Side-chain replacements in a minibinder against a phage HNH nuclease domain protein

The target is an HNH nuclease domain-containing protein from an unclassified member of the Caudoviricetes, the tailed phages.

Target sequence: MKNDFKTNEQFYPYGVNSEGVVKNFKTGGICEVSFGTHGYYYKSKHLVHRMVATLFIPNPESKRCVNHKNSVRTDNRVENLEWVTPSENSKHVVAVGRQHLNFKTGEDCNLVEHSDTTIIAICEDLMQGMRNIDVSKKYNIPSGYIKSLKSKKSRKYITETYDFPKFKRQSVSEATVRWICQLIVDGKRNTEIVQMSDNPKVDKKLLKNIKRKTSYKIISDEYF

Its site combines the aromatic and aliphatic side chains of His38, Tyr40, Tyr42, Leu47 and Pro86 with the positive charges of Lys45, Arg50, Arg64 and Arg73. The binder is a helical protein of 63 residues.

Starting sequence: SPSPFDIFEAMDFKTFAEAMRYARQLGLNPDELASLSEMFERRGETRKARLTEAVLFEFMESQ

Structure prediction before any mutation:
Amino acid sequence: MKNDFKTNEQFYPYGVNSEGVVKNFKTGGICEVSFGTHGYYYKSKHLVHRMVATLFIPNPESKRCVNHKNSVRTDNRVENLEWVTPSENSKHVVAVGRQHLNFKTGEDCNLVEHSDTTIIAICEDLMQGMRNIDVSKKYNIPSGYIKSLKSKKSRKYITETYDFPKFKRQSVSEATVRWICQLIVDGKRNTEIVQMSDNPKVDKKLLKNIKRKTSYKIISDEYF
Amino acid sequence: SPSPFDIFEAMDFKTFAEAMRYARQLGLNPDELASLSEMFERRGETRKARLTEAVLFEFMESQ
């Protein structure tokens, strides 16, 4: 984890480092973040990715939107973020198939076979842990069809390449887990890591599970 | 042609129900709503800023 935490008058007492880890500058503790229905992390009324972009990425052209370059909305590292115009943002949405689901209601809409691009976008959102109901609303697709994609009964030529996560609600954010993993690699003891966190869900049980790879294995495999 | 962001910026809405309906019809996401709320606030359009923020909060399903 980088110790390059910043804040400003807009976000205080909260701030972030360049990896999207949220800190309470009043207490000095690392904060739990909430997970929104559109796949964005937030603390209070602040979207984490906008905090990172505002504090770390110069914006001389005063662009209005912040894009995730790899389309992973939970990856709030500064290198994955860029300021874009609304027009550029709309083009990116179309390129990854997100927006073409905006659609006419009616039987023809319900009967239209979805493009491969649309199915890939759905699968990517499911890999990020988006709930079936939220994906269903975002793409205007029945949740039953989302289940068939996840069970690989539909569009197997696309879905077979995905190992969809089980839908346990994560008790801590991805950024917090990455922060923990880096501290483990740096040789910090479990008691030190617990004391460094203002998040009560960062406890010895969580650290044990991360070290044993019984939780968050996809993330911890990147570190150890 | 104008983006959904630009269309919402130009719309006249006075109630939460109107703001919510327009945001959904235009397919706006939380990033865009946060940006719009900030922009309305800077322009002194306090009512639109607060309504847009309320829509953002509803889209995030918290609190």
């Amino acid at each position: 984890m980088k110790n390059d935490f910043k804040t400003n008058e807009q976000f205080y007492p909260y701030g972030v480092n360049s990896e999207g880890v949220v800190k309470n500058f009043k207490t000095g503790g690392i904060c739990e973040v909430s997970f929104g229905t559109h796949g964005y992390y937030y603390k209070s009324k602040h979207l984490v990715h906008r905090m990172v972009a505002t504090l770390f990425i110069p914006n001389p052209e005063s662009k209005r939107c912040v894009n995730h370059k790899n389309s992973v909305r939970t990856d709030n590292r500064v290198e994955n973020l860029e300021w874009v115009t609304p027009s550029e943002n709309s083009k990116h949405v179309v390129a990854v198939g997100r927006q073409h689901l905006n659609f006419k209601t009616g039987e023809d809409c319900n009967l239209v076979e979805h493009s491969d691009t649309t199915i890939i976008a759905i699968c990517e959102d499911l890999m990020q842990g988006m709930r079936n109901i939220d994906v269903s609303k975002k793409y205007n697709i029945p949740s039953g069809y989302i289940k068939s994609l996840k069970s690989k009964k539909s569009r197997k030529y696309i879905t077979e390449t995905y190992d969809f996560p089980k839908f346990k609600r994560q008790s801590v954010s991805e950024a917090t887990v990455r922060w923990i993993c880096q501290l483990i690699v740096d040789g910090k003891r479990n008691t030190e890591i617990v004391q460094m966190s203002d998040n009560p869900k960062v406890d010895k049980k969580l650290l044990k599970n991360i070290k044993r790879k019984t939780s968050y294995k996809i993330i911890s495999d990147e570190y150890f | 042609s104008p983006s959904p962001f630009d269309i919402f910026e130009a719309m006249d809405f006075k109630t939460f129900a109107e703001a919510m309906r327009y945001a959904r019809q235009l397919g706006l996401n939380p990033d865009e709503l946060a940006s719009l709320s900030e922009m309305f606030e800077r322009r002194g359009e306090t009512r639109k800023a607060r309504l847009t923020e309320a829509v953002l909060f509803e889209f995030m399903e918290s609190q």

All structures and effects on binding described here are computed, not measured. Each step makes replacements in the binder and is compared with the best design so far, initially the starting one.

Step 1 is Pro30→Glu, in helix 3, where the proline rests against target His38, Tyr40 and Leu47. Predicted affinity is essentially unchanged, and proline stays. The glutamate keeps that packing and hydrogen-bonds to target His38 and the Thr37 backbone, but the binder shifts and its Asp31 stops packing on target Val66. Gains and losses may cancel.

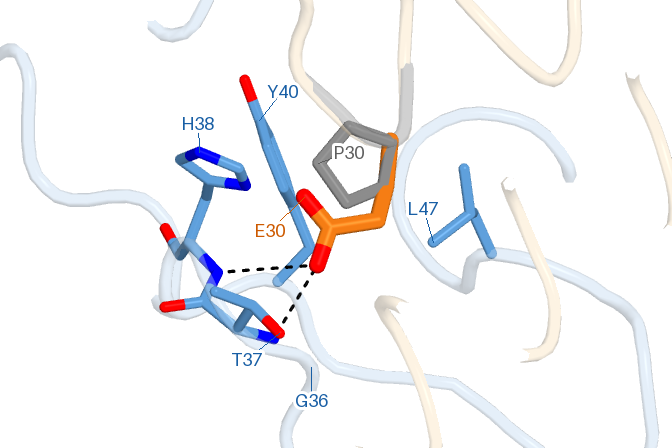
Pro30→Glu beside target Thr37, His38, Tyr40 and Leu47, with the old side chain gray, the new one orange and target residues blue. Each close-up shows one of several predicted models, with close polar atoms joined by dashes; the description keeps to bonds found in a majority of the models.

Step 2 is Ser35→Trp/Glu38→His/Glu53→Gln. In helix 3, Ser35 hydrogen-bonds to the target Arg64 backbone, while Glu38 bonds to target Gln10 and pairs with Arg50. Glu53, in helix 4, pairs with target Lys45. The modelled interaction gets far weaker, and the set is dropped. No reliable pose emerges. Removing salt-bridging carboxylates and adding a bulky indole could each be responsible.

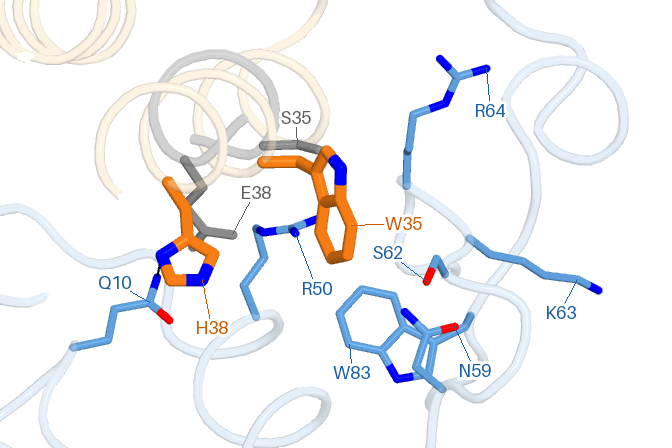
Ser35→Trp and Glu38→His near target Gln10, Arg50 and Arg64.

Step 3 tries Asp31→Ser/Arg43→Ala/Glu53→Asp. Asp31, in helix 3, forms a salt bridge with target Arg50, hydrogen-bonds to His49 and the Val66 backbone, and touches Cys65. Binder Arg43 sits near the like-charged target Arg64, and Glu53 pairs with target Lys45. Predicted affinity decreases sharply, so none is kept. The binder's placement becomes uncertain. Serine lacks the charge behind the Asp31 network, a plausible cause that this combination cannot isolate.

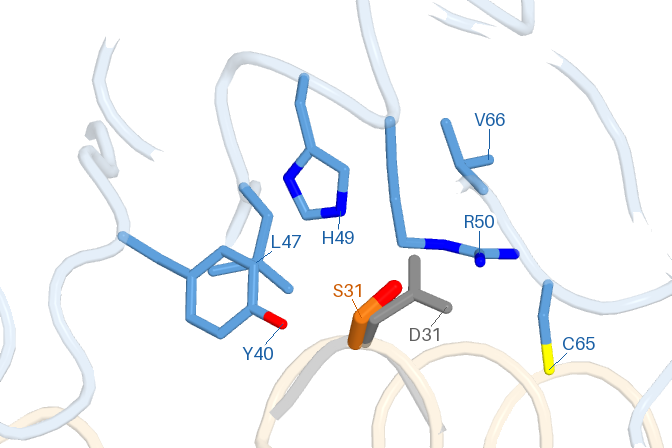
Asp31→Ser among target His49, Arg50, Cys65 and Val66, laid onto the earlier pose.

Step 4 is Met60→Leu, in helix 4, where methionine lies on target Tyr42 and Leu47. The modelled interaction gets stronger, and Leu60 is carried forward. Leucine keeps that packing and adds a main-chain hydrogen bond to target Thr37. As the binder shifts, its Ala34 replaces Pro30 against target Leu47, and its Phe57 reaches target Tyr42. A branched, less flexible side chain may seat the helix better on this hydrophobic patch.

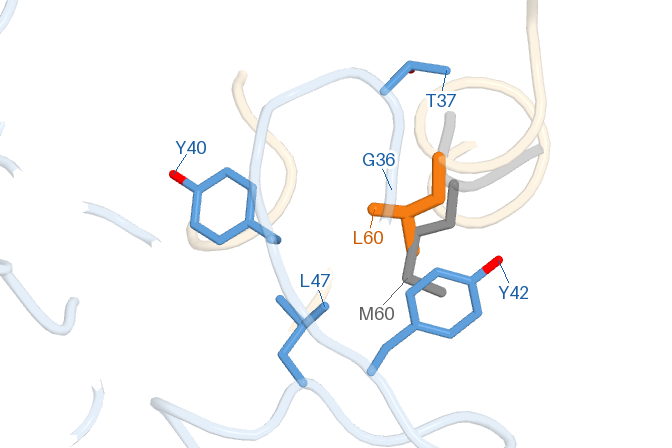
Met60→Leu with target Thr37, Tyr42 and Leu47.

Step 5 combines Asp6→Glu/Glu9→Ile/Asn29→Phe. In helix 1, Asp6 has no lasting contact and Glu9 pairs with target Arg64. Loop residue Asn29 grazes target Tyr40 and Asn89. A large decrease in predicted affinity rules the set out. With no dependable pose, the cause is open, though a phenyl ring may fit poorly in the partly polar surroundings of position 29.

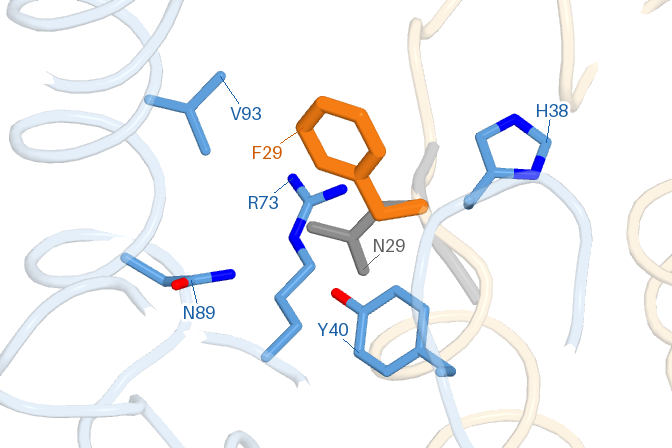
Asn29→Phe near target Tyr40, Arg73 and Asn89, laid onto the earlier pose.

Step 6 is Ser3→Pro/Ser35→Gly/Phe59→Tyr. Ser3, in the N-terminal loop, brushes target Pro86, and Ser35 bonds to the target Arg64 backbone. Phe59, in helix 4, packs on target His38 and makes backbone hydrogen bonds to it and Thr37. Predicted affinity increases, and all three are adopted. Pro3 now packs on target Pro86, Gly35 hardly meets the target, and Tyr59 retains the His38 packing without the backbone bonds.

The pose shifts, bringing binder Ala34 and the Asp31 backbone against target Arg50. Binder Arg42 approaches target Arg64, Glu9 loses its salt bridge, and Ala34 and Phe57 give up their recent contacts. Glycine may allow a closer approach while proline adds nonpolar contact, but the credit cannot be divided.

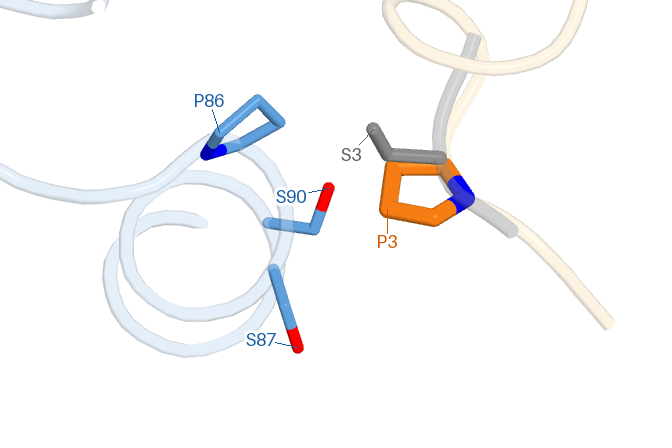
Ser3→Pro beside target Pro86, Ser87 and Ser90.

Step 7 makes Pro4→Tyr/Pro30→Thr/Glu38→Ala. Pro4, in helix 1, skims target Ser90. Pro30 lies on target His38, Tyr40 and Leu47, and Glu38 engages target Gln10 and Arg50. The modelled interaction gets much weaker, and the set is discarded. The complex has no trustworthy arrangement. Alanine cannot make the polar bonds of Glu38, though losing the rigid prolines may matter too.

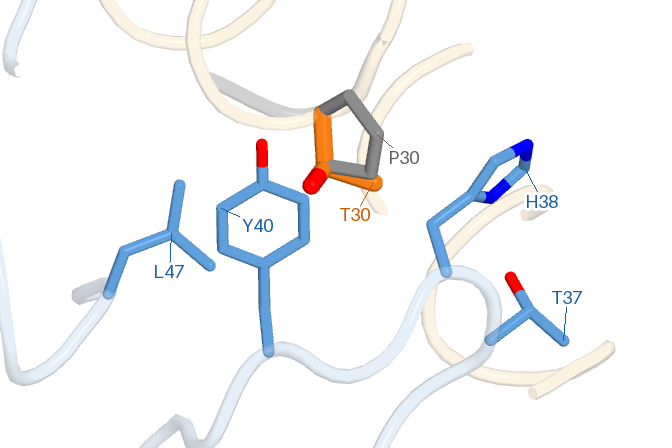
Pro30→Thr near target His38, Tyr40 and Leu47, laid onto the earlier pose.

Step 8 shortens a helix 3 side chain with Glu32→Asp. The glutamate only grazes target Cys65 and Asn89. Predicted affinity holds about level, and Glu32 remains. Aspartate makes the same faint contacts despite a shift in pose, suggesting that length matters little here when the charge is preserved.

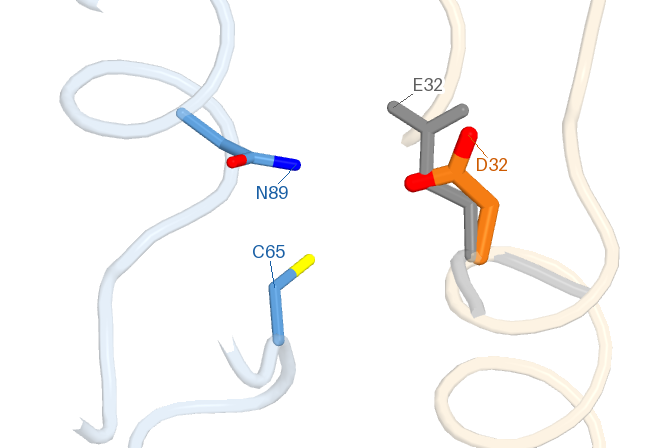
Glu32→Asp with target Cys65 and Asn89.

Step 9 is Asn29→Ser/Gly35→Trp/Tyr59→Leu. Asn29 lightly touches target Tyr40 and Arg73, Gly35 lies close to target Arg50 and Arg64, and Tyr59 packs on target His38. Predicted affinity decreases steeply, and nothing is retained. The binder finds no convincing position. As in step 2, tryptophan at 35 may be too large, but the lost aromatic ring at 59 is another candidate.

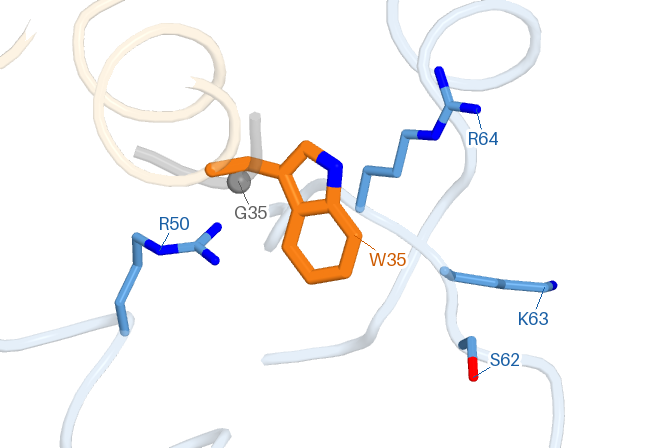
Gly35→Trp near target Arg50, Lys63 and Arg64.

Step 10 introduces Phe5→Ala/Pro30→Leu/Glu38→Leu. Phe5, in helix 1, covers target Arg64, Cys65 and Pro86. Pro30 sits on target His38, Tyr40 and Leu47, while Glu38 bonds to target Gln10 and Arg50. The result is a far weaker modelled interaction, and the set is rejected. The docking is too uncertain to show contacts. Alanine gives up a broad packing surface and leucine cannot pair with arginine, so several losses probably add up.

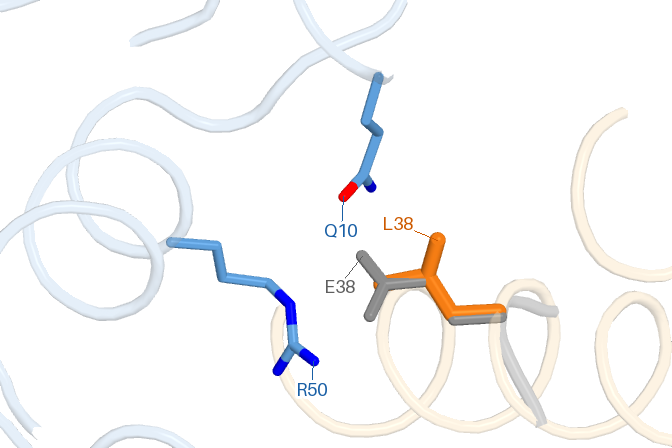
Glu38→Leu facing target Gln10 and Arg50, laid onto the earlier pose.

Step 11 is Pro30→Thr/Glu32→Leu/Met39→Leu, all in helix 3. Pro30 meets target His38, Tyr40 and Leu47, Glu32 brushes target Cys65 and Asn89, and Met39 lies along target Arg64. Predicted affinity decreases greatly, leaving the best design so far as it was. No credible pose is available to explain why. The set shares Thr30 with step 7, but it also removes a negative charge and a flexible methionine.

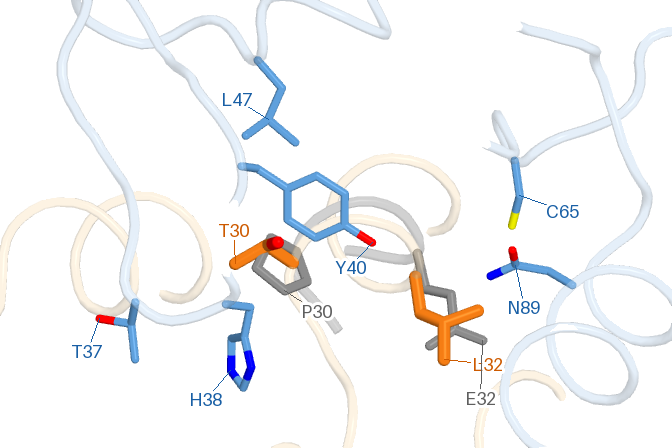
Pro30→Thr and Glu32→Leu with target His38, Tyr40, Leu47, Cys65 and Asn89.

Step 12 tests Arg42→Lys, in helix 3, where the binder's arginine is close to target Arg64. The modelled interaction is about as strong as before, and arginine stays. Lysine puts the same positive charge near the target's, so any repulsion presumably persists.

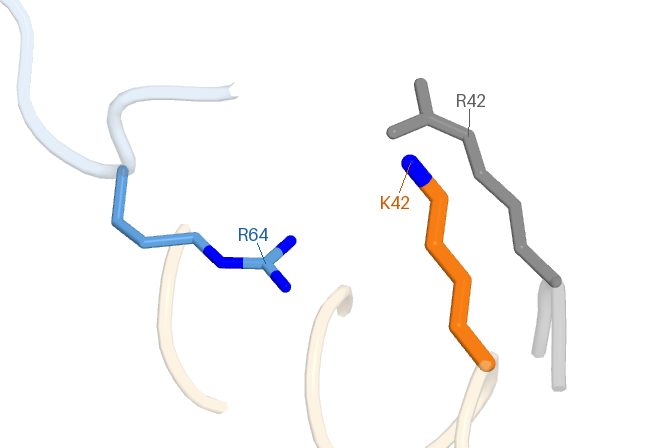
Arg42→Lys near target Arg64.

Step 13 is Asn29→Asp, in the loop before helix 3, where asparagine makes only glancing contact with target Tyr40 and Arg73. Predicted affinity increases, and Asp29 joins the best design so far. The aspartate forms a salt bridge with Arg73 and both hydrogen-bonds to and packs on Tyr40, although binder Asp31 loses its contact with that ring. Since the amide and the acid are nearly the same shape, the added charge is the likely source of the gain.

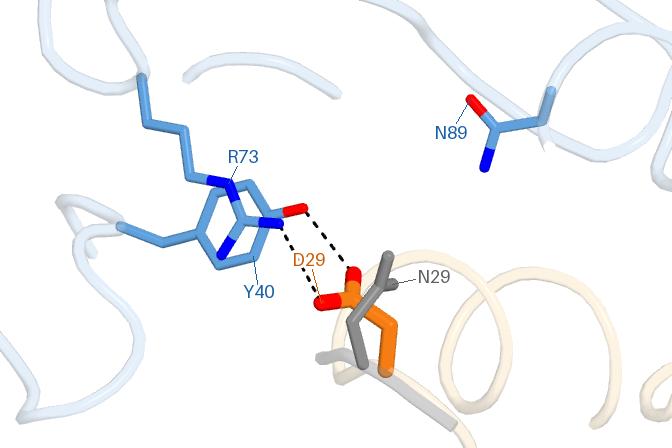
Asn29→Asp with target Tyr40, Arg73 and Asn89.

Step 14 is Glu32→Gln, at a residue that now just brushes target Cys65. The modelled interaction gets weaker, so glutamate is kept. Glutamine grazes target Cys65 and Asn89, and in the shifted pose binder Glu53 no longer packs on target Lys45. Given that aspartate was tolerated, a negative charge here may help through longer-range attraction to this basic site.

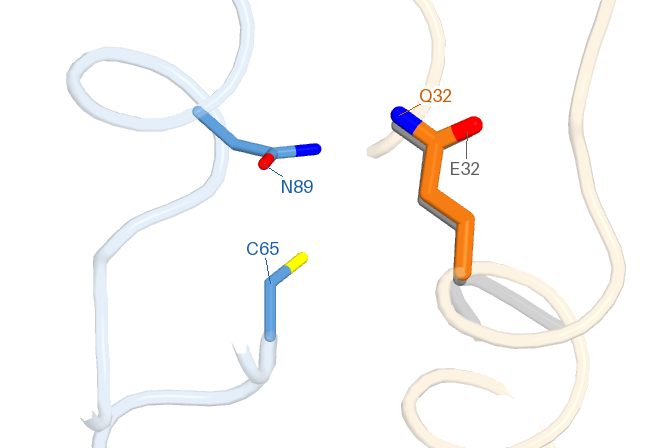
Glu32→Gln beside target Cys65 and Asn89.

Step 15 brings Arg43→Gln/Phe57→Met/Glu61→Gln. Neither Arg43 in helix 3 nor Phe57 in helix 4 has a persistent contact at this point, while Glu61, also in helix 4, hydrogen-bonds to target Tyr42. An increase in predicted affinity carries all three forward. The binder shifts, Met57 packs on target Lys45, and Gln43 stays clear of the target. Gln61 only skims target Tyr42, and binder Leu60 loses a backbone bond to it. The methionine contact and the removal of a positive charge may outweigh those losses, but neither is tested alone.

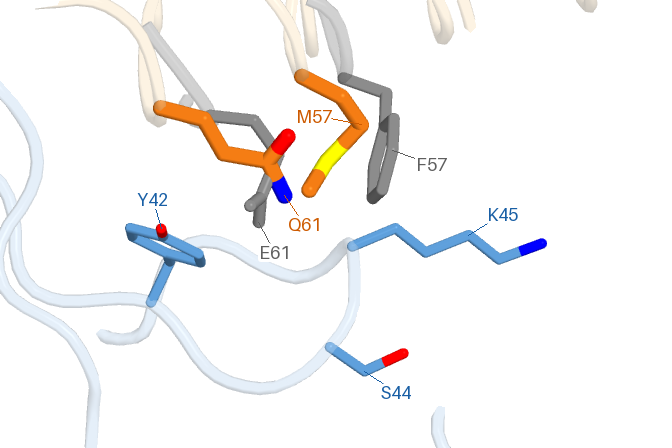
Phe57→Met and Glu61→Gln with target Tyr42, Ser44 and Lys45.

Step 16 is Pro3→Asp/Gly35→Glu/Leu60→Phe. Pro3 packs on target Pro86, and Gly35 is near target Arg50 and Arg64. Leu60 rests on target Tyr42 and Leu47, with its main chain bonded to Thr37. The modelled interaction gets far weaker, and the set is abandoned. The pose is left unresolved. Larger side chains at 35 and 60 may crowd the interface despite the glutamate's complementary charge, and aspartate is a poor match for target Pro86.

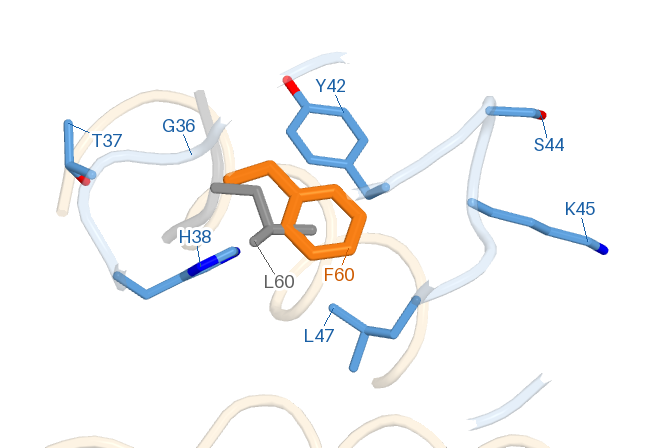
Leu60→Phe among target Thr37, Tyr42, Lys45 and Leu47.

Step 17 applies Glu32→Gln to the updated design, where Glu32 still only grazes target Cys65. Predicted affinity decreases, and Glu32 stays. Glutamine again touches target Cys65 and Asn89 lightly. The pose moves, so that binder Asp31 trades target Cys65 for Tyr40 and Pro30 reaches target Leu47. A similar outcome with different rearrangements supports the idea that the charge itself matters.

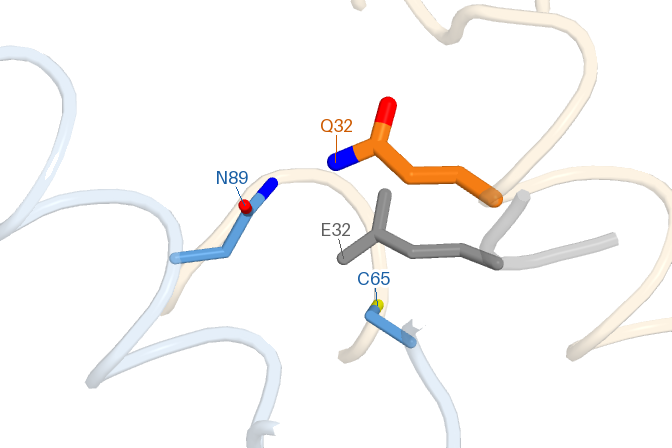
Glu32→Gln in the updated design, with target Cys65 and Asn89.

Step 18 is Pro30→Leu, with the proline packed on target His38 and Tyr40. The modelled interaction gets weaker, and proline is retained. Leucine keeps those contacts and reaches target Leu47, but the binder shifts. Despite some new contacts elsewhere, binder Asp29, Tyr59 and Leu60 lose their packing on target Tyr40, His38 and Leu47, respectively. Glutamate was tolerated here, so the problem may be branched bulk displacing neighbors more than length.

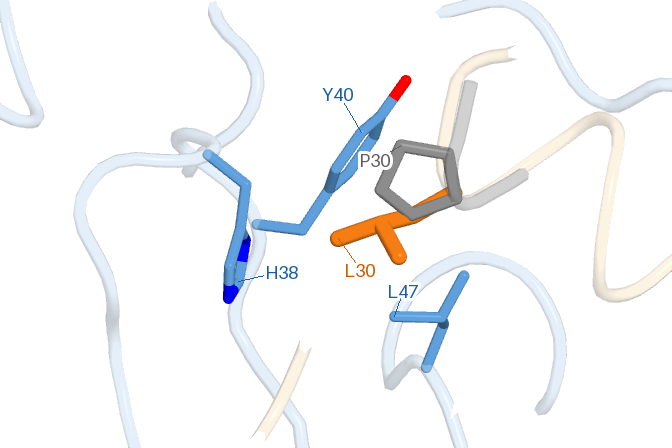
Pro30→Leu against target His38, Tyr40 and Leu47.

The best design overall comes from step 15 and carries Ser3→Pro/Asn29→Asp/Ser35→Gly/Arg43→Gln/Phe57→Met/Phe59→Tyr/Met60→Leu/Glu61→Gln. Its predicted affinity is far higher than that of the starting design, and its interface is modelled with confidence.

Final sequence: SPPPFDIFEAMDFKTFAEAMRYARQLGLDPDELAGLSEMFERQGETRKARLTEAVLMEYLQSQ

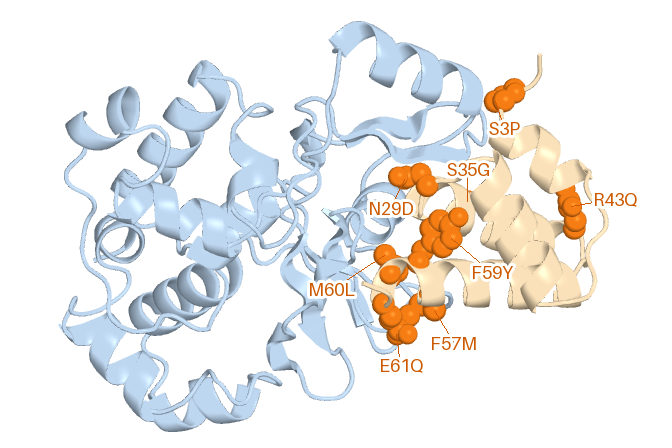
The final complex, with the target pale blue, the binder pale orange and side chains that differ from the start as orange spheres.

For this target, the predictions favor carboxylates placed at its basic residues: binder Asp29 at target Arg73 and Tyr40, Asp31 at target Arg50 and His49, Glu38 at target Arg50 and Gln10, and Glu53 at target Lys45. They also favor an acid at binder position 32, despite its slight contact. Single replacements support the charges at 29 and 32, while the others rest on modelled contacts and combined replacements.

Around these charges, the predictions favor well-fitted packing: binder Pro3 and Phe5 on target Pro86, Pro30 and an aromatic residue at 59 on target His38, Met39 along target Arg64, Met57 on target Lys45, and Leu60 on target Tyr42 and Leu47. They disfavor neutralizing the interface acids and putting leucine at binder position 30. Large side chains at binder position 35 also look best avoided in favor of glycine or serine, although they appeared only alongside other replacements.